User: The target is acyl carrier protein from Flavobacterium.

Target sequence: MIKKLKEEILLKDASIKKVQFDKYWFYDLKDVSDYLNEDLSEVEFIHLPFIVDEVKVNTKCATLEDIERIRTAREKAI

Starting minibinder sequence: SELDRRMEATMGEFRDLSKELVKNVYDEAELKRKFDGTFDKYLSRLKGMGLSDSQMERAVVAMEAISAPALHVGRKKQRALAQ

In silico complex, binder last:
Amino acid sequence: MIKKLKEEILLKDASIKKVQFDKYWFYDLKDVSDYLNEDLSEVEFIHLPFIVDEVKVNTKCATLEDIERIRTAREKAI
Amino acid sequence: SELDRRMEATMGEFRDLSKELVKNVYDEAELKRKFDGTFDKYLSRLKGMGLSDSQMERAVVAMEAISAPALHVGRKKQRALAQ
Repeated sequence: MIKKLKEEILLKDASIKKVQFDKYWFYDLKDVSDYLNEDLSEVEFIHLPFIVDEVKVNTKCATLEDIERIRTAREKAI
Repeated sequence: SELDRRMEATMGEFRDLSKELVKNVYDEAELKRKFDGTFDKYLSRLKGMGLSDSQMERAVVAMEAISAPALHVGRKKQRALAQ
């Protein structure tokens, strides 16, 4: 059974790095992968910069739409 | 501080212009060109403000955090129209 993912949960979780552009939210894929305990390595991503403890880090980020596309595809391929 | 206010105003203007570009420009190559030009324009404004190295780094990070998502959204819109 695949864990249901609601955008409200991602938005409220301070441990998940995220950036908003217009109506769209981009989430750090490693943080989401850790939350779901799922491999998200095939998700279409962009790199986004964050400052963490005064250090610039670039991380792979994706929208919920792109994350769900891969999760749904994997569920069907089993 | 007054410098902080000028930085915030500049970033707000860049953000608003980025939304306008994504809304009005559907050709991916044109969108990319306009974003690169706009990015360089605003970077030049920031360089003229006398920012510290740390302030400049944060400003550039903030600009990248706007432009990369904006270009991605523009590309996704173009793919949707082509289908």

Reply: All structures and binding effects here are computed, not measured.

User: In the binder's third helix, Lys76 forms a salt bridge with target Asp66 but lies near the like-charged target Arg69. Might Lys76→Tyr be expected to bind more poorly?

Reply: Yes, poorer binding is expected. The tyrosine rests against target Tyr24 and hydrogen-bonds to target Thr63 and Asp66, but this apparently does not repay the lost salt bridge. The starting design remains the parent sequence.

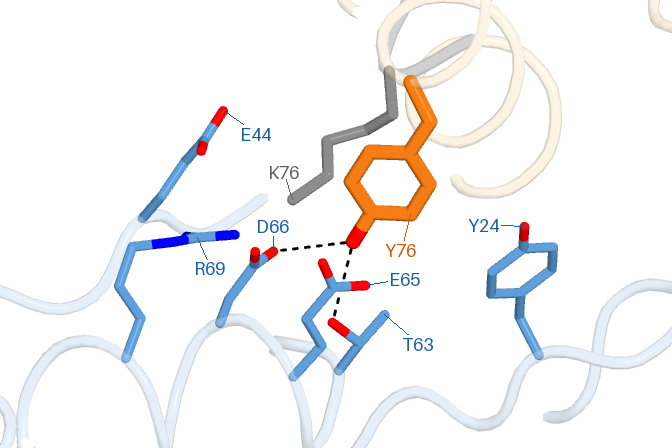
Lys76→Tyr, with the old side chain gray, the new one orange, and target residues including Tyr24, Thr63, Asp66 and Arg69 blue. Throughout, dashed lines are the polar contacts of just the one model drawn; a bond that most other predictions lack is treated as absent in the text.

User: On the same helix, Ala65 grazes target Val19, Leu48 and Pro49, while Ala70 meets target Phe21. Could Ala65→Trp + Ala70→Trp boost binding?

Reply: No, it is predicted to bind far more weakly. No reliable bound arrangement emerges for this candidate. Two bulky rings probably cannot fit where the helix lies close to the target, though neither can be blamed individually.

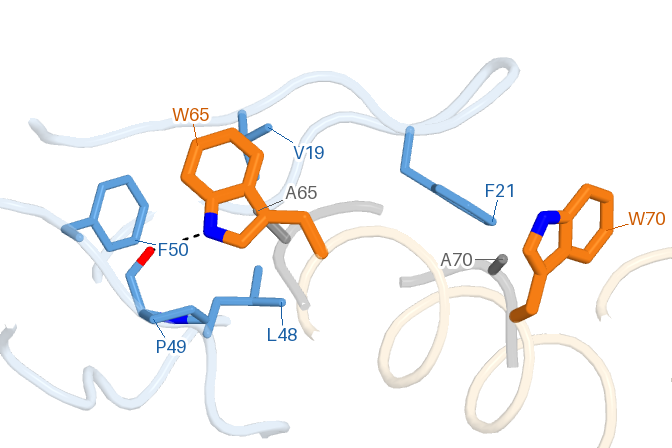
Ala65→Trp + Ala70→Trp beside target Val19, Phe21, Leu48 and Pro49.

User: Also in helix 3, Glu57 only brushes target Lys56, and His72 contacts target Phe26, Glu44 and Ile46. Is Glu57→Leu + His72→Trp a weaker or stronger partner?

Reply: Stronger, the prediction suggests, and it becomes the parent sequence. Leu57 lies against target Ile51 and Lys56, while Trp72 spans target Tyr24, Phe26, Ile46 and Thr63. Binder Lys76 switches its salt bridge from target Asp66 to Glu65. Burying more nonpolar surface plausibly helps, but the credit belongs to the pair.

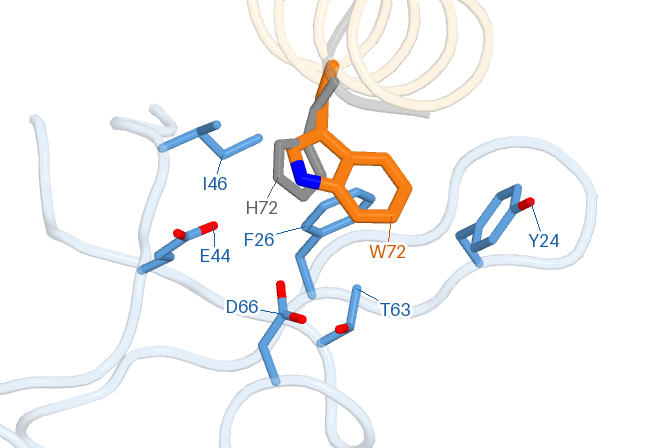
His72→Trp among target Tyr24, Phe26, Ile46 and Thr63.

User: In helix 3, Glu64 touches target Pro49 and forms a salt bridge with target Lys56, while Ala68 skims target Ile46, His47 and Leu48. Evaluate Glu64→Tyr + Ala68→Leu against the parent sequence.

Reply: It is predicted to match the parent sequence, which stays. Tyr64 keeps the contact with target Pro49 but loses the salt bridge, and Leu68 reaches target Leu48. Added nonpolar contact may offset the lost charge pair.

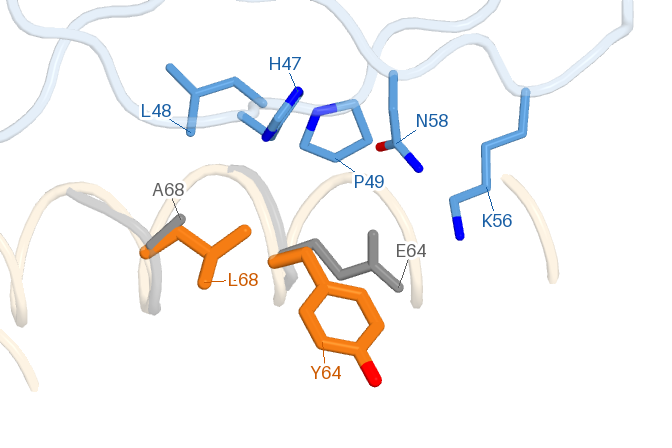
Glu64→Tyr + Ala68→Leu near target Leu48, Pro49 and Lys56.

User: Does Glu64→Trp alone, replacing that partner of target Pro49 and Lys56, make a better or worse binder?

Reply: A worse binder, as modelled. Tryptophan still meets target Pro49, but its neutral ring cannot form a salt bridge with Lys56, which probably explains the decline.

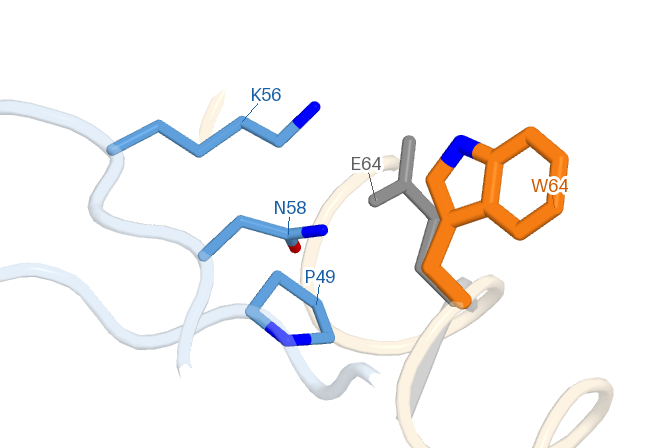
Glu64→Trp beside target Pro49, Lys56 and Asn58.

User: Binder Glu64 and Lys76 pair with target Lys56 and Glu65, respectively. Hypothetically, would Glu64→Asn + Lys76→Phe make binding worse or better?

Reply: Far worse, by prediction, and the candidate cannot be placed on the target with confidence. Removing two salt bridges at once is a plausible cause, although their shares cannot be separated.

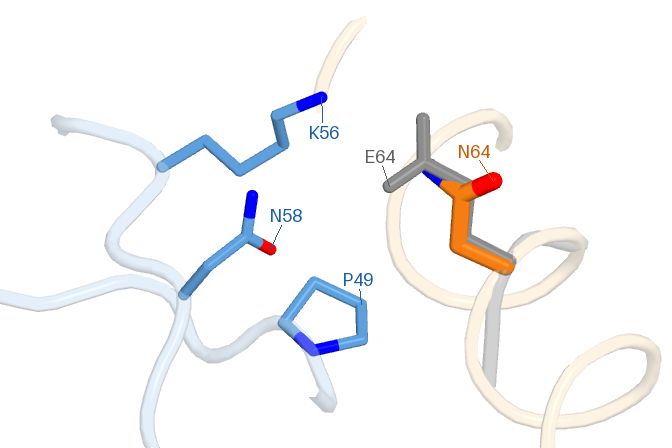
Glu64→Asn, with the candidate overlaid on the parent sequence's pose, near target Pro49, Lys56 and Asn58.

User: Might Glu64→Arg, at that same site beside target Pro49 and Lys56, be expected to bind more poorly?

Reply: Yes, weaker binding is expected. Arginine retains the contact with target Pro49, but the salt bridge disappears. A positive side chain seems a poor match for the target's lysine.

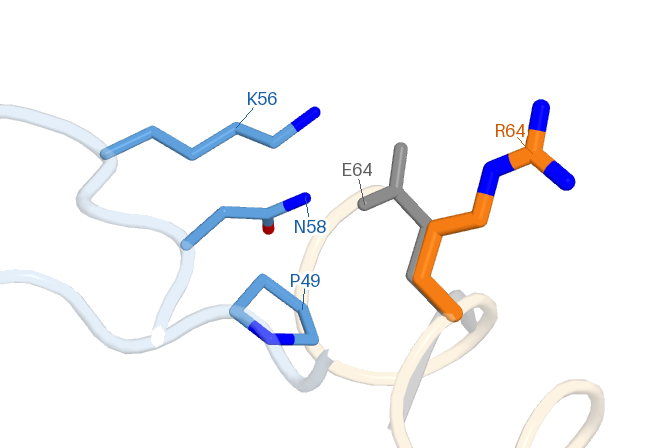
Glu64→Arg beside target Pro49, Lys56 and Asn58.

User: Val61 in helix 3 nestles against target Pro49, Ile51 and Lys56. Could Val61→Tyr boost binding?

Reply: No, a large reduction is predicted. Tyrosine touches the same residues, but binder Leu57 loses target Ile51, while binder Pro69 gains target Ile46. The ring may be too large for this spot and shift the helix.

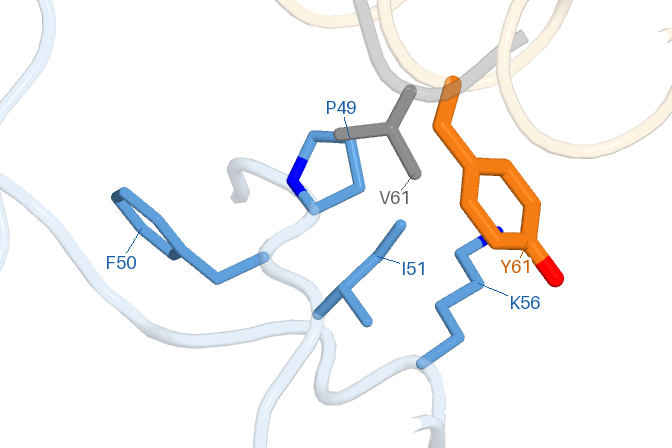
Val61→Tyr among target Pro49, Phe50, Ile51 and Lys56.

User: Binder Leu57 contacts target Ile51 and Lys56, and Trp72 covers target Tyr24, Phe26, Ile46 and Thr63. Is Leu57→Asn + Trp72→Met a weaker or stronger partner?

Reply: Weaker, it appears from the prediction. Asn57 makes no lasting contact, and Met72 touches target Phe26, Glu44 and Ile46 but misses Tyr24 and Thr63. Both sites probably bury less nonpolar surface, so either could contribute.

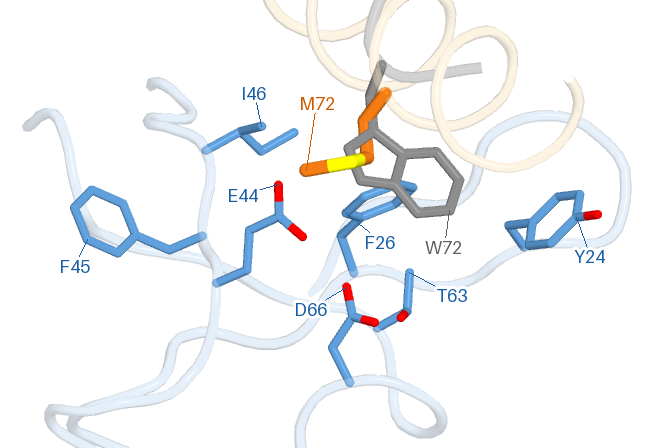
Trp72→Met near target Tyr24, Phe26, Glu44, Ile46 and Thr63.

User: Return to binder Val61, against target Pro49, Ile51 and Lys56. How does Val61→Ala compare with the parent sequence?

Reply: It is expected to bind about equally and is not carried forward. Alanine keeps those neighbors, and binder Pro69 picks up target Ile46. The site seems to tolerate shrinking much better than enlargement.

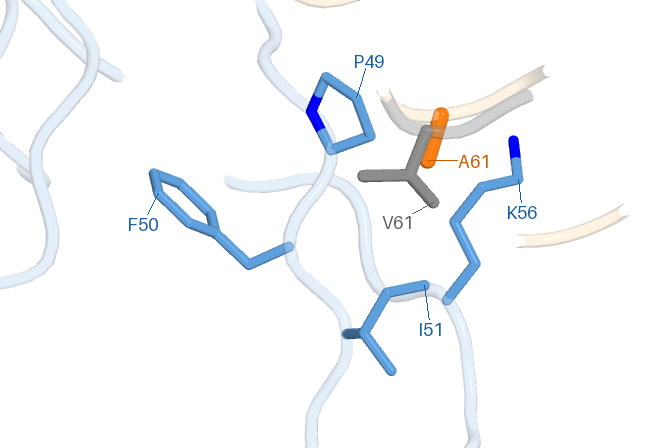
Val61→Ala among target Pro49, Phe50, Ile51 and Lys56.

User: Binder Ala70 rests on target Phe21. Does Ala70→Met make a better or worse binder?

Reply: Neither; predicted binding stays comparable, and the parent sequence stands. Methionine also meets target Phe21, and binder Pro69 again gains target Ile46. The flexible chain probably fits without adding much.

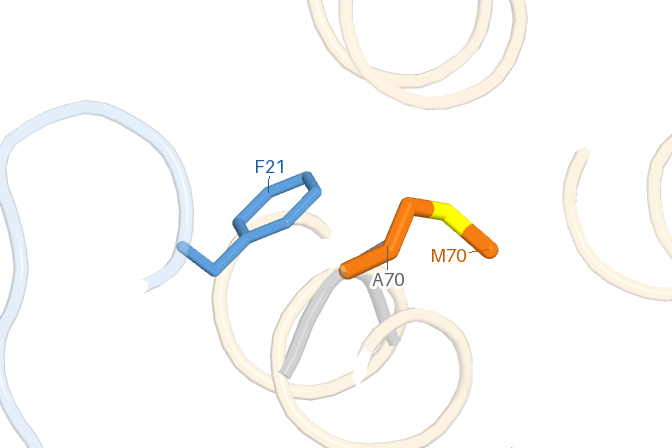
Ala70→Met beside target Phe21.

User: Binder Ala68 lightly touches target Ile46, His47 and Leu48, while Trp72 lies over target Tyr24, Phe26, Ile46 and Thr63. Would Ala68→Phe + Trp72→Tyr make binding worse or better?

Reply: Neither better nor worse, as computed, so the parent sequence is kept. Phe68 meets target Leu48, while Tyr72 contacts target Phe26, Glu44 and Ile46 and hydrogen-bonds to Asp66. Binder Lys76 also regains its salt bridge with target Asp66. These gains may balance the loss of tryptophan's broader ring.

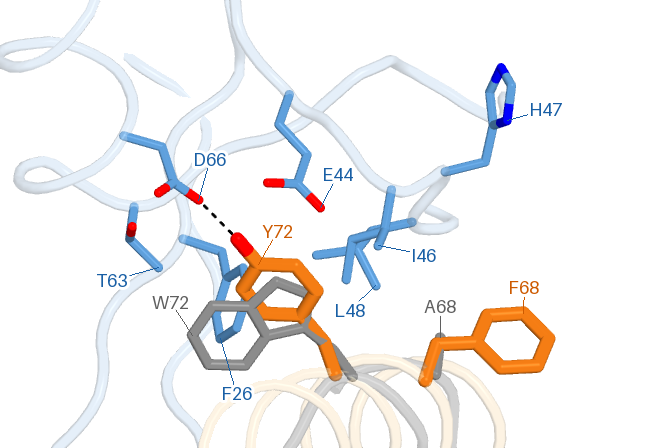
Ala68→Phe + Trp72→Tyr near target Phe26, Ile46, Leu48 and Asp66.

User: Arg15 in the binder's first helix has no stable target contact, and Ala70 touches target Phe21. Might Arg15→Thr + Ala70→Tyr bind more poorly?

Reply: Yes, poorer binding is expected. Thr15 stays off the target, and Tyr70 meets target Phe21. Contacts grow around target Glu54 and Lys56, but binder Val73 loses target Tyr24 and binder Lys76 loses its bridge to target Glu65. The ring may tilt the helix, though an effect of Thr15 cannot be excluded.

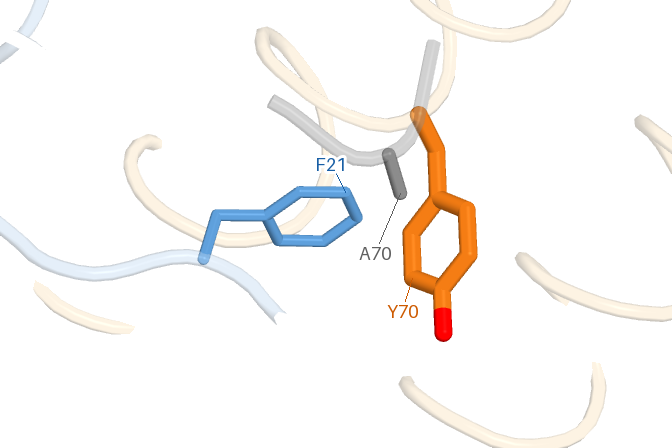
Ala70→Tyr beside target Phe21.

User: Could Trp72→Leu alone, where the binder covers target Tyr24, Phe26, Ile46 and Thr63, boost binding?

Reply: No, predicted binding falls sharply. Leucine keeps target Phe26 and Ile46 but no longer reaches Tyr24 or Thr63. Being nonpolar is apparently not enough, and this partly aromatic patch seems to suit a flat ring.

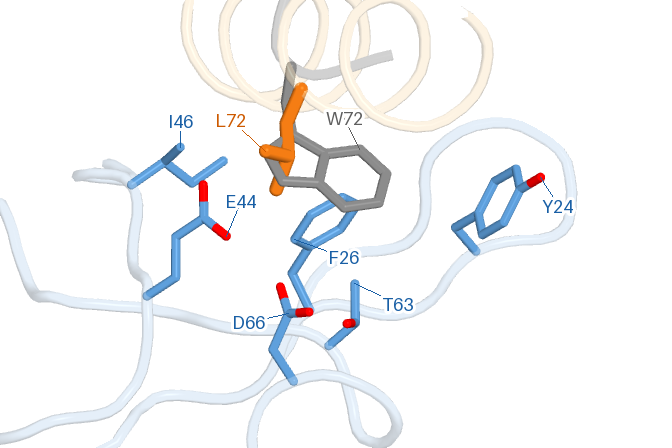
Trp72→Leu among target Tyr24, Phe26, Ile46 and Thr63.

User: Met11 in helix 1 makes no persistent contact with the target. Is Met11→Ile a weaker or stronger partner?

Reply: Stronger, by prediction, and this candidate becomes the parent sequence. Ile11 also stays off the target, while binder Lys19 gains target Asp22 and binder Leu57 gains target Glu54. No direct contact explains the result; altered packing within the binder is one possibility.

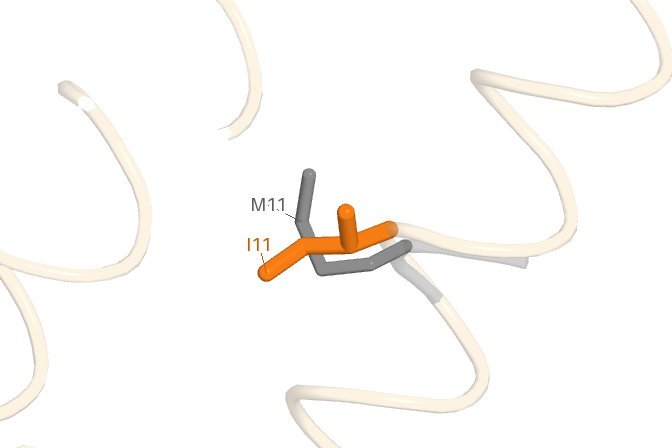
Met11→Ile, with no target residue close enough to be drawn.

User: Binder Ala65 now sits against target Val19 and Pro49. Evaluate Ala65→Val against the parent sequence.

Reply: It is predicted to underperform. Valine keeps both neighbors, but binder Lys19 loses target Phe21 and Asp22, and binder Arg58 loses target Ile51. Even modest branching here may wedge the proteins apart.

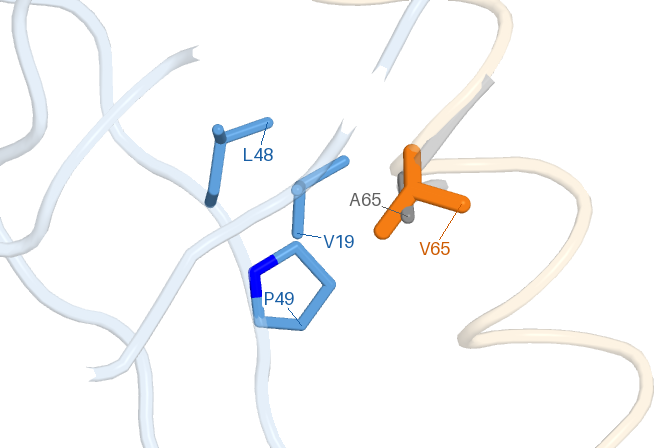
Ala65→Val near target Val19, Leu48 and Pro49.

User: Pro69 in helix 3 contacts target Phe21, Phe26 and Leu48, and Trp72 contacts target Tyr24, Phe26, Ile46 and Thr63. Does Pro69→Met + Trp72→His make a better or worse binder?

Reply: Neither; it should stay comparable in predicted binding and is not adopted. Met69 keeps proline's neighbors and adds target Val19 and Gln20. His72 touches target Phe26 and Ile46 and hydrogen-bonds to Asp66, while binder Leu57 loses target Glu54 and Lys56. Gains and losses may cancel.

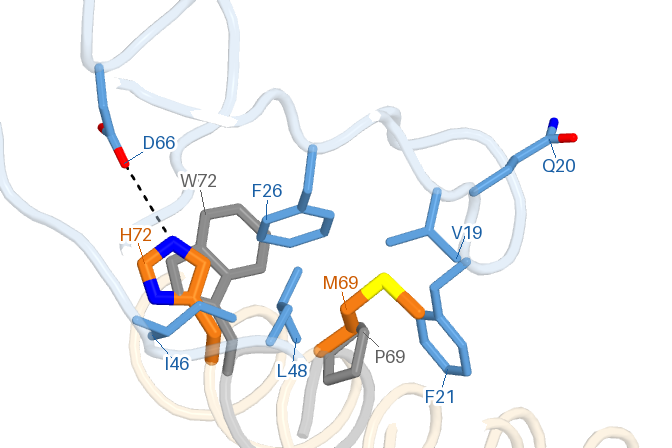
Pro69→Met + Trp72→His near target Val19, Gln20, Phe21, Phe26, Ile46 and Asp66.

User: Binder Glu64 still touches target Pro49 and pairs with target Lys56. Hypothetically, would Glu64→Asp make binding worse or better?

Reply: Neither, according to the prediction, so Glu64 stays. Aspartate preserves both interactions, suggesting that negative charge matters more here than side-chain length.

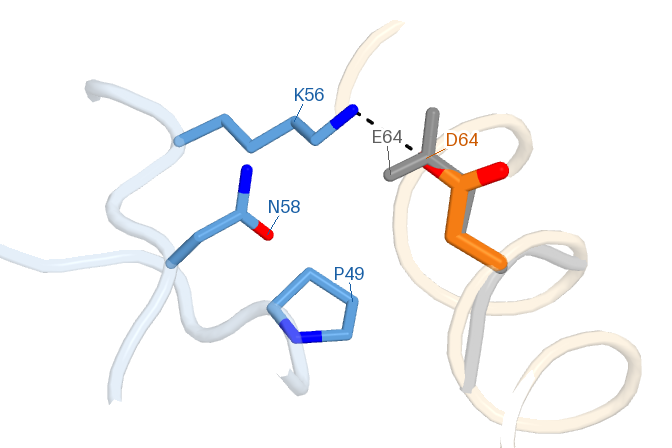
Glu64→Asp beside target Pro49, Lys56 and Asn58.

User: Which candidate is best overall, and what does this target want from a binder?

Reply: The best carries Met11→Ile + Glu57→Leu + His72→Trp. It is predicted to bind far better than the starting design, with a confidently modelled interface.

Final sequence: SELDRRMEATIGEFRDLSKELVKNVYDEAELKRKFDGTFDKYLSRLKGMGLSDSQMLRAVVAMEAISAPALWVGRKKQRALAQ

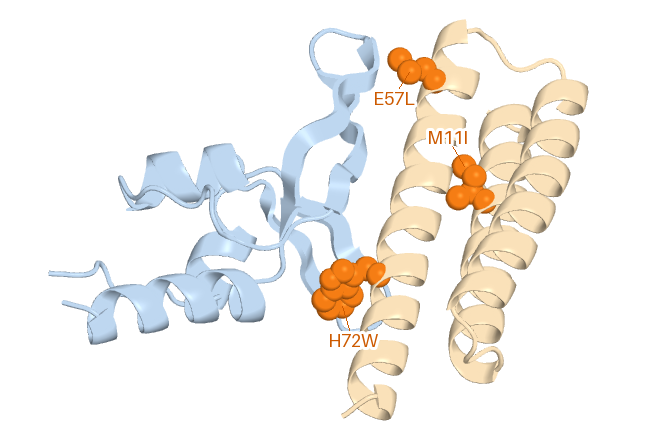
The whole final complex, with the target pale blue, the binder pale orange, and side chains that differ from the start as orange spheres.

The predictions favor a binder whose third helix lays a largely nonpolar face across the target's strands, supported by Lys19 from helix 1. Binder Ile66, Pro69, Ala70 and Val73 gather around target Phe21. Position 72 favors an aromatic ring over target Phe26 and Ile46, with tryptophan also reaching Tyr24 and Thr63. Tyrosine and histidine keep pace there in candidates that also enlarge position 68 or 69. Leu57 beside target Ile51 is favored together with Trp72, and Ile11 appears to help indirectly.

Around this face, the predictions favor complementary charges: glutamate or aspartate at binder position 64 for target Lys56, and lysine at 76 for target Glu65 or Asp66. Binder Arg79 also pairs with target Glu44, although no replacement tests it.

Where the helix lies close to the target, they favor compact side chains: valine or alanine at 61 and alanine at 65. Position 70 accepts alanine or flexible methionine. They disfavor tyrosine at 61, added bulk at 65, leucine at 72 and uncompensated loss of the salt bridges. Large rings at 70 also look unfavorable, though these appear only alongside other replacements.